The target, an anti-sigma factor antagonist from Eubacteriales, had this sequence: MFFCKSFEFILFSRGEKMKISYENSSGSLMIRLIGDVDDNGIIKARQDIDRLLEKERYYEVVFDFSGVSFMDSTGIGMLLGRYKKLEKLSVPMYVTGTNKQVDKVFFTSGIYEIICKLA

The starting design was a 90-residue minibinder: MKKTRKKKILKKAKKVFKKIVKEVDKTGGFDEDIKKYLDFALDILTNNSDDEDEISELISLHIKVFEKSSSKLKRFLFEFMKLIFKFLYQ

The two are predicted to dock like this:
Amino acid sequence: MFFCKSFEFILFSRGEKMKISYENSSGSLMIRLIGDVDDNGIIKARQDIDRLLEKERYYEVVFDFSGVSFMDSTGIGMLLGRYKKLEKLSVPMYVTGTNKQVDKVFFTSGIYEIICKLA
Amino acid sequence: MKKTRKKKILKKAKKVFKKIVKEVDKTGGFDEDIKKYLDFALDILTNNSDDEDEISELISLHIKVFEKSSSKLKRFLFEFMKLIFKFLYQ
């Protein structure tokens, strides 16, 4: 029988590299991404985020990258897909908490011309 | 009003595309990554495609080409991606 810490470590190493959490503060919906953002986790993350956007009520959405060490282009595609969805609803979408690697991917891709970063 | 704006953006994107081709031609550097990127970008613009997996692939190709490009070509590539995003998402 393993202790709680060993169980959580084993669960993470079994290929669930990406999770989301969220907080809705009076219509400011923050969606926190946790782990690497790449092909391995993106399909489930998209499904979970879409379910959340259908169930919650909000006037803005903020994607928080403070739990993300690495991101590739699949993260950009995911954000742009949600940007399109939210733009149809006239709901602004922002990003925050990016590290240097994530910021470089965002900057190089040109996504900051479409989506605003919060300080 | 939106159709007119999209036509203006597309016209600008085609102009920048020609600048990219010209700059690549000058440096003798039509490698397979640049060709694949440019062909794919044109297909996306032509079909007005915003499929997430296609856009992710376009961005993957863009980053690969951008990272190995000269400073001048980097500026054209960045402007081109900016116009593609404005065309598709605004």

The site was mostly helical. It included the target's nonpolar Ile76, Leu80, Ile111 and Ile114, the small residues Thr108, Ser109 and Gly110, and the basic Arg46, Arg82 and Lys84. The binder faced it with helices 3 and 4. All structures and binding effects here came from computation, not experiment. Each trial added mutations to the template, the best design up to that point.

Trial 1 was E52G/M81G. The binder's Glu52, on helix 3, had formed salt bridges with the target's Arg46 and Arg82, while Met81, on helix 4, grazed target Ser109. Predicted affinity fell sharply. No reliable binding geometry emerged, plausibly because glycine both removed the negative charge and loosened the helices.

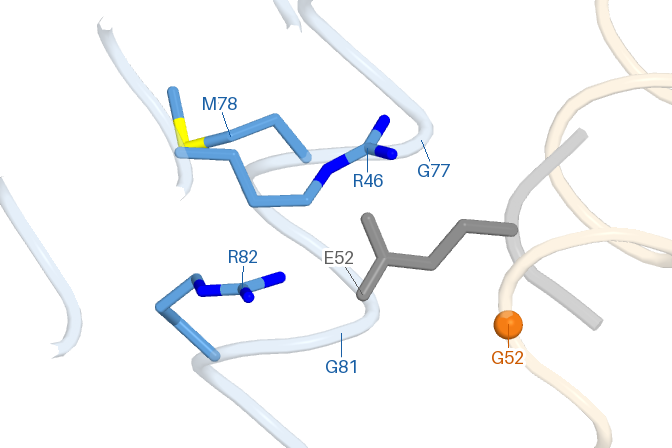
E52G near target Arg46 and Arg82, with the old side chain gray, the new one orange and target residues blue. Throughout, dashed lines are the polar contacts of just the one model drawn; a bond that most other predictions lack is treated as absent in the text.

In trial 2, H62D/K82N replaced a helix 3 histidine that hydrogen-bonded to the target's Thr108 backbone and a helix 4 lysine that lay against target Glu113. The modelled interaction got much weaker, and the binder's placement became uncertain. Aspartate is short and normally cannot donate a hydrogen bond, so it may have been a poor backbone partner.

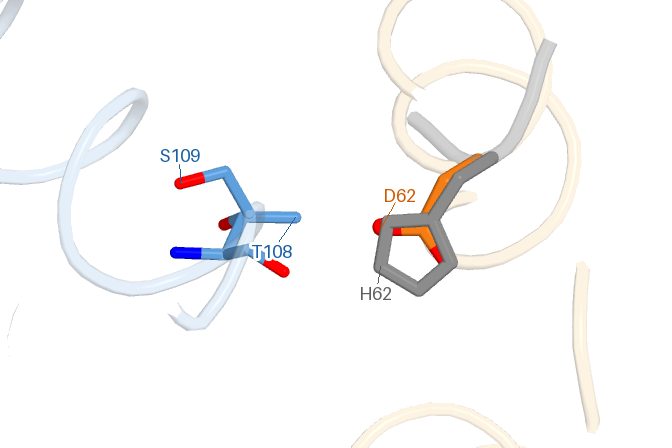
H62D laid onto the template's pose, with target Thr108 and Ser109.

Trial 3, E52R/F85Y, changed the arginine-binding glutamate and helix 4's Phe85, which nestled among target Leu80, Ser109, Gly110, Ile111 and Ile114. The pair was expected to hurt badly. There was no dependable complex to inspect, but charge repulsion or a hydroxyl buried in a greasy pocket could each have been responsible.

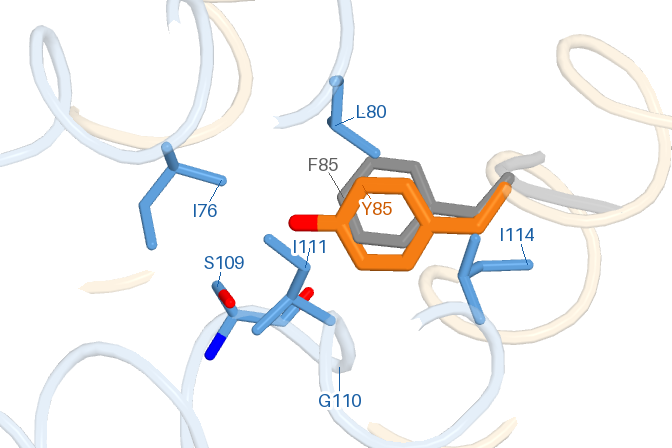
F85Y laid onto the template's pose, with target Leu80, Ile111 and Ile114.

Trial 4 made S56L/I59W on helix 3. Ser56 had hydrogen-bonded through its backbone to target Ser73, and Ile59 had touched target Ser73 and Ile76. The predicted effect was strongly negative, with no settled arrangement of the chains. Both replacements were larger and may have held the helix away from the target.

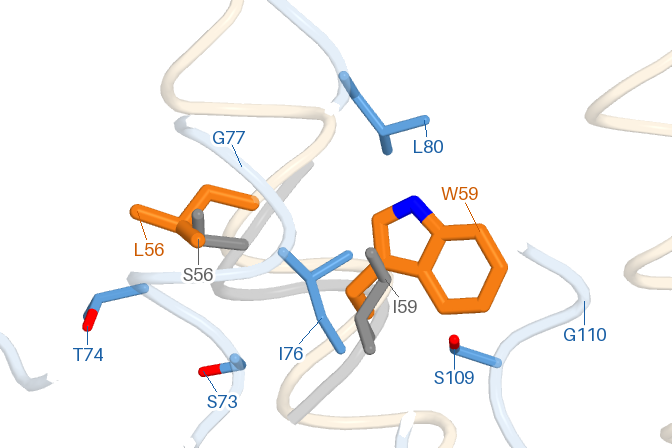
S56L/I59W with target Ser73, Thr74, Ile76 and Gly77.

I55L/I59L, in trial 5, revisited Ile59 along with Ile55, a helix 3 residue that brushed target Leu80. This variant underperformed by a wide margin in silico. Leu55 still brushed Leu80, and Leu59 kept Ile76 while trading Ser73 for Ser109. These modest shifts did not explain so large a loss.

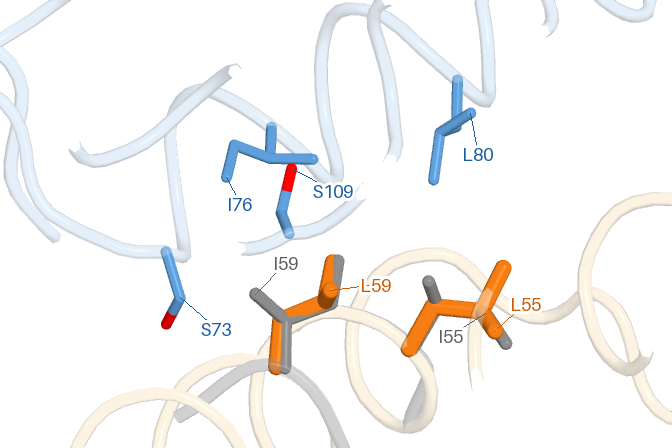
I55L/I59L with target Ser73, Ile76, Leu80 and Ser109.

Trial 6 applied E52K/K82P to the binder's partners for the target arginines and Glu113, respectively. Predicted affinity dropped steeply, and the binder could not be placed with confidence. Lysine probably repelled the arginines, as Arg52 may have, although proline could also have disrupted helix 4.

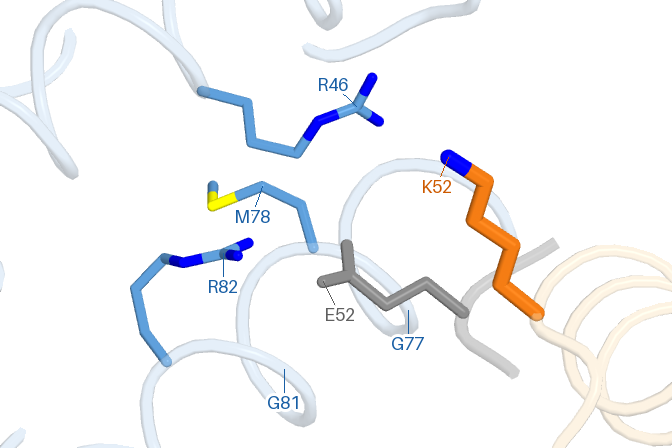
E52K with target Arg46, Gly81 and Arg82.

In trial 7, I59Q/Y89W altered the contact with target Ser73 and Ile76, together with helix 4's Tyr89, which rested on target Leu80, Tyr83 and Lys84. The modelled interaction weakened greatly, leaving no trustworthy structure. Glutamine may have been too long and polar beside Ile76, or tryptophan too bulky for its patch.

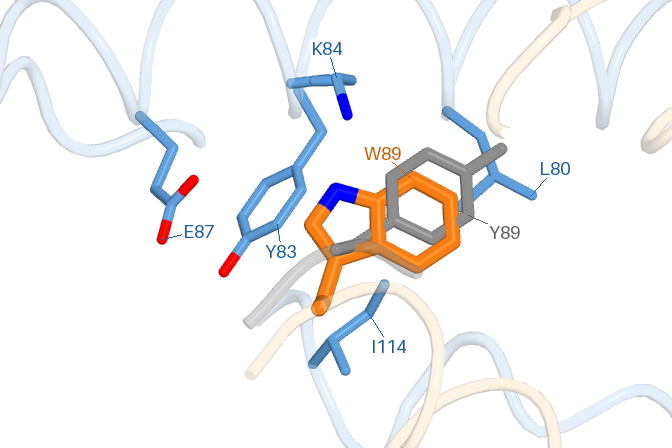
Y89W with target Leu80, Tyr83 and Lys84.

Trial 8 was F66T/Q90I. Phe66, on helix 3, had leaned on target Thr108, and the terminal Gln90 on target Ile114. The result was a large fall in predicted affinity. Ile90 still met Ile114, but Thr66 made no lasting contact, and the binder's Phe78 left target Gly110. Losing the ring's reach may have loosened this end of the interface.

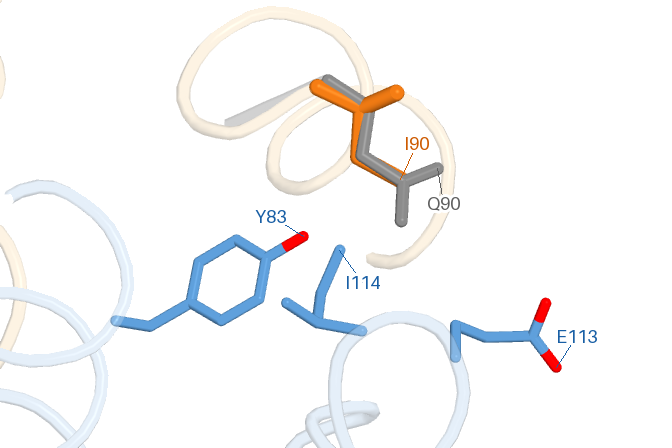
Q90I with target Tyr83, Glu113 and Ile114.

Trial 9, M81Y/Q90M, changed the light contact with target Ser109 and the terminal contact with Ile114. These mutations were expected to hurt considerably. Tyr81 pressed on Ser109 and hydrogen-bonded to its backbone, and Met90 retained Ile114. However, binder Phe78 lost Gly110 and Phe85 lost Ile111, suggesting that the new bond came at the expense of helix 4's seating.

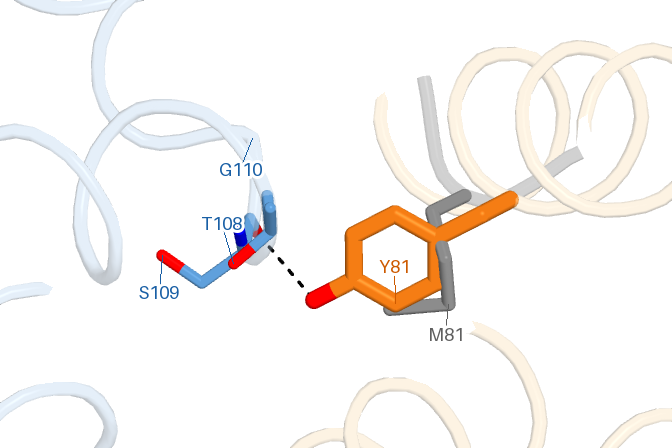
M81Y with target Thr108, Ser109 and Gly110.

For trial 10, D50H/F66N replaced a loop aspartate, salt-bridged to target Lys84, and the ring on target Thr108. The design did far worse in silico. His50 and Asn66 only skimmed those partners, so the lost charge pair and the lost packing could both have contributed.

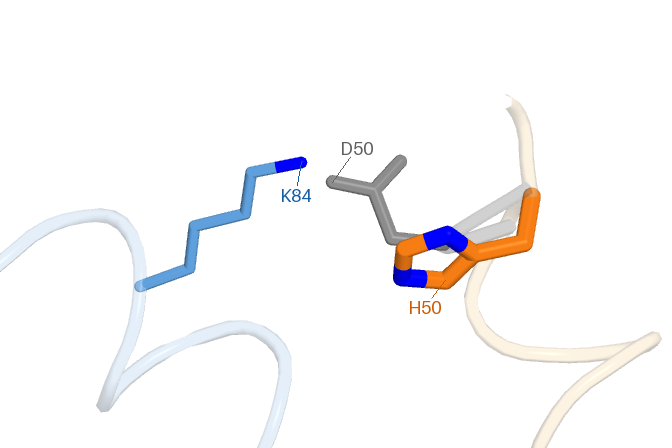
D50H with target Lys84.

Trial 11 combined E52D/Y89I, at the positions facing the target's arginines and its Leu80, Tyr83 and Lys84 patch. Predicted affinity was essentially unchanged, and the template stayed. Asp52 preserved both salt bridges, while Ile89 touched Tyr83 and Ile114. Binder Ile55 and Phe78 gained packing on Leu80 and Glu113, and Leu88's backbone bonded to Lys84. Beside the earlier substitutions at 52, this suggested that negative charge mattered more than length.

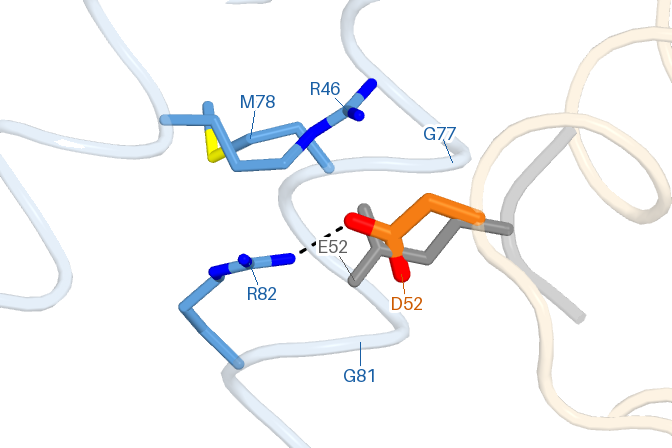
E52D with target Arg46, Gly77 and Arg82.

In trial 12, S60Q/F66I changed a helix 3 serine that grazed target Ser73, plus the ring on Thr108. The predicted effect was negative. Gln60 remained peripheral and Ile66 lost steady contact. Binder Ile59 and His62 gained Ser109, and Ile63 gained Thr108, but Phe78 lost Gly110. Even a nonpolar replacement apparently lacked phenylalanine's reach.

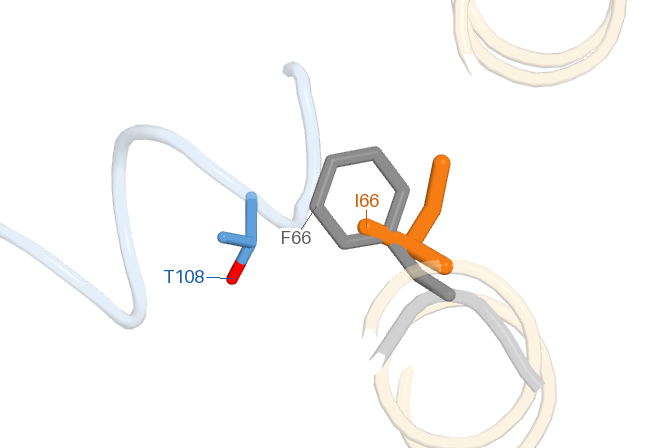
F66I with target Thr108.

Trial 13 was E67I/F78Y. Glu67, on helix 3, had no persistent target partner, and Phe78, on helix 4, covered target Gly110. The modelled interaction got weaker. Ile67 stayed out of contact, whereas Tyr78 kept Gly110 and added packing and a hydrogen bond with Glu113. The contacts offered no explanation, though exposing an isoleucine may have carried a cost.

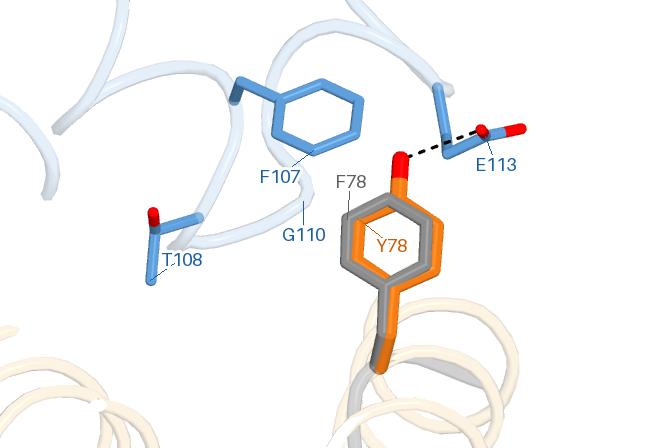
F78Y with target Gly110 and Glu113.

D50Y/H62D, in trial 14, replaced the binder's partners for target Lys84 and the Thr108 backbone. Predicted affinity fell a long way, and the binding mode was unresolved. This echoed the earlier trials that removed Asp50 or introduced Asp62, without separating the two effects.

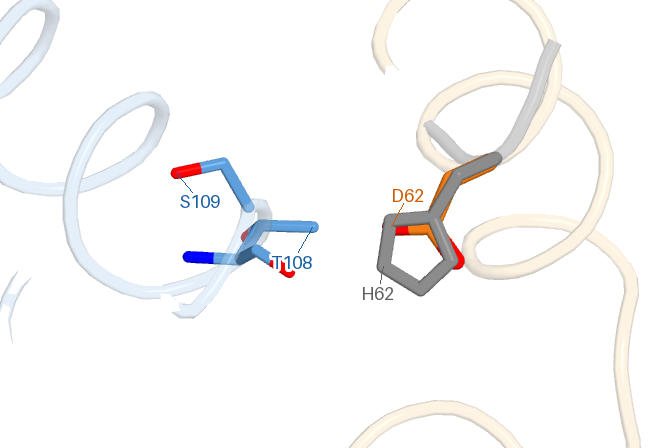
H62D laid onto the template's pose, with target Thr108 and Ser109.

Trial 15, F78L/Y89I, changed the rings lying on target Gly110 and on Leu80, Tyr83 and Lys84. The variant outperformed the template in silico and replaced it, carrying both mutations forward. Leu78 lightly touched Phe107, Thr108 and Gly110, and Ile89 kept the tyrosine's partners. Binder Ile59 and His62 gained Ser109, and Leu88's backbone bonded to Lys84, while Asp50 and Glu52 lost packing on Lys84 and Gly81. Smaller side chains may have let the helices settle better. Since Y89I had also appeared in a neutral pair, neither mutation could be credited alone.

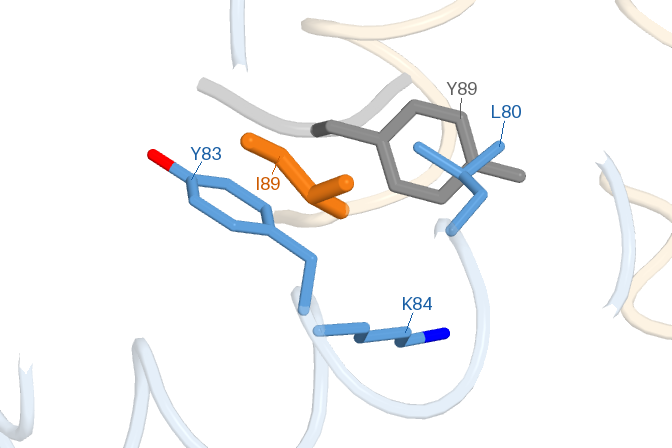
Y89I with target Leu80, Tyr83 and Lys84.

Trial 16 added I59A/H62Q to this template, in which Ile59 touched target Ser73, Ile76 and Ser109, and His62 bonded to the Thr108 backbone and met Ser109. Predicted affinity rose, and both mutations were kept. Ala59 touched only Ile76, and Gln62 preserved the histidine's contacts. Binder Glu52 and Ile55 now reached target Gly77, and Ile55 packed against Leu80. Alanine may have let helix 3 approach more closely, consistent with the losses accompanying leucine, glutamine and tryptophan at 59, while Gln62 could still donate a hydrogen bond.

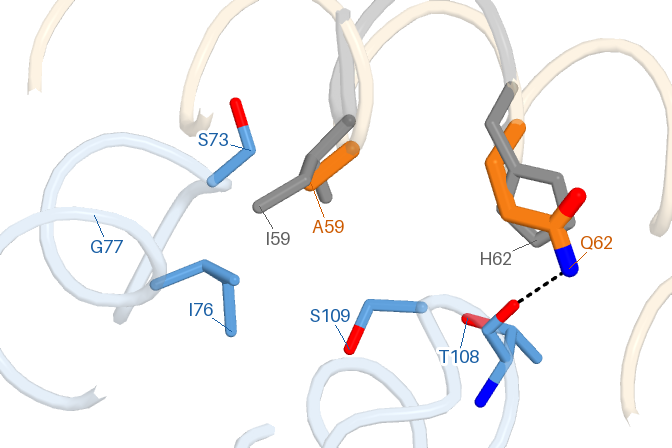
I59A/H62Q with target Ile76, Gly77, Thr108 and Ser109.

The best design overall carried I59A/H62Q/F78L/Y89I and was predicted to bind far better than the start, with a confidently modelled interface: MKKTRKKKILKKAKKVFKKIVKEVDKTGGFDEDIKKYLDFALDILTNNSDDEDEISELASLQIKVFEKSSSKLKRFLLEFMKLIFKFLIQ

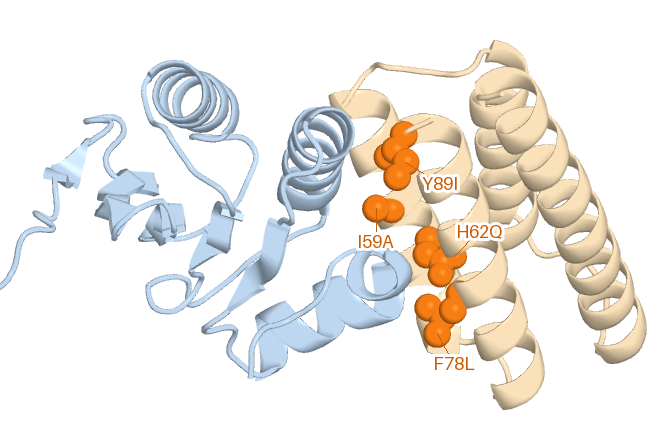
The final complex, with the target pale blue, the binder pale orange and side chains that differ from the start as orange spheres.

Although mutations were only tested in pairs, the predictions favored a consistent pattern. On helix 3, they favored an acid at binder position 52 facing the target's Arg46 and Arg82, supported by Asp53. Small side chains at 56 and 59 suited the target stretch from Ser73 to Gly77, with Ile55 against Leu80. Position 62 appeared to need a donor able to reach the Thr108 backbone, and 66 an aromatic ring against Phe107 and Thr108. Glu67 formed a salt bridge with target Lys104 in the final model.

On helix 4, the predictions favored Phe85 among the target's Leu80, Gly110, Ile111 and Ile114, flanked by aliphatic residues at 78 and 89, with binder Lys82 beside target Glu113. They argued against losing the negative charge at 50 or 52, bulk at 56 or 59, aspartate at 62, shrinking Phe66, nonpolar replacements for Gln90, and glycine or proline in these helices. Extra hydrogen bonds from tyrosines at 78 or 81 brought no predicted gain in the pairs tested, so close fit seemed to matter more than added contacts.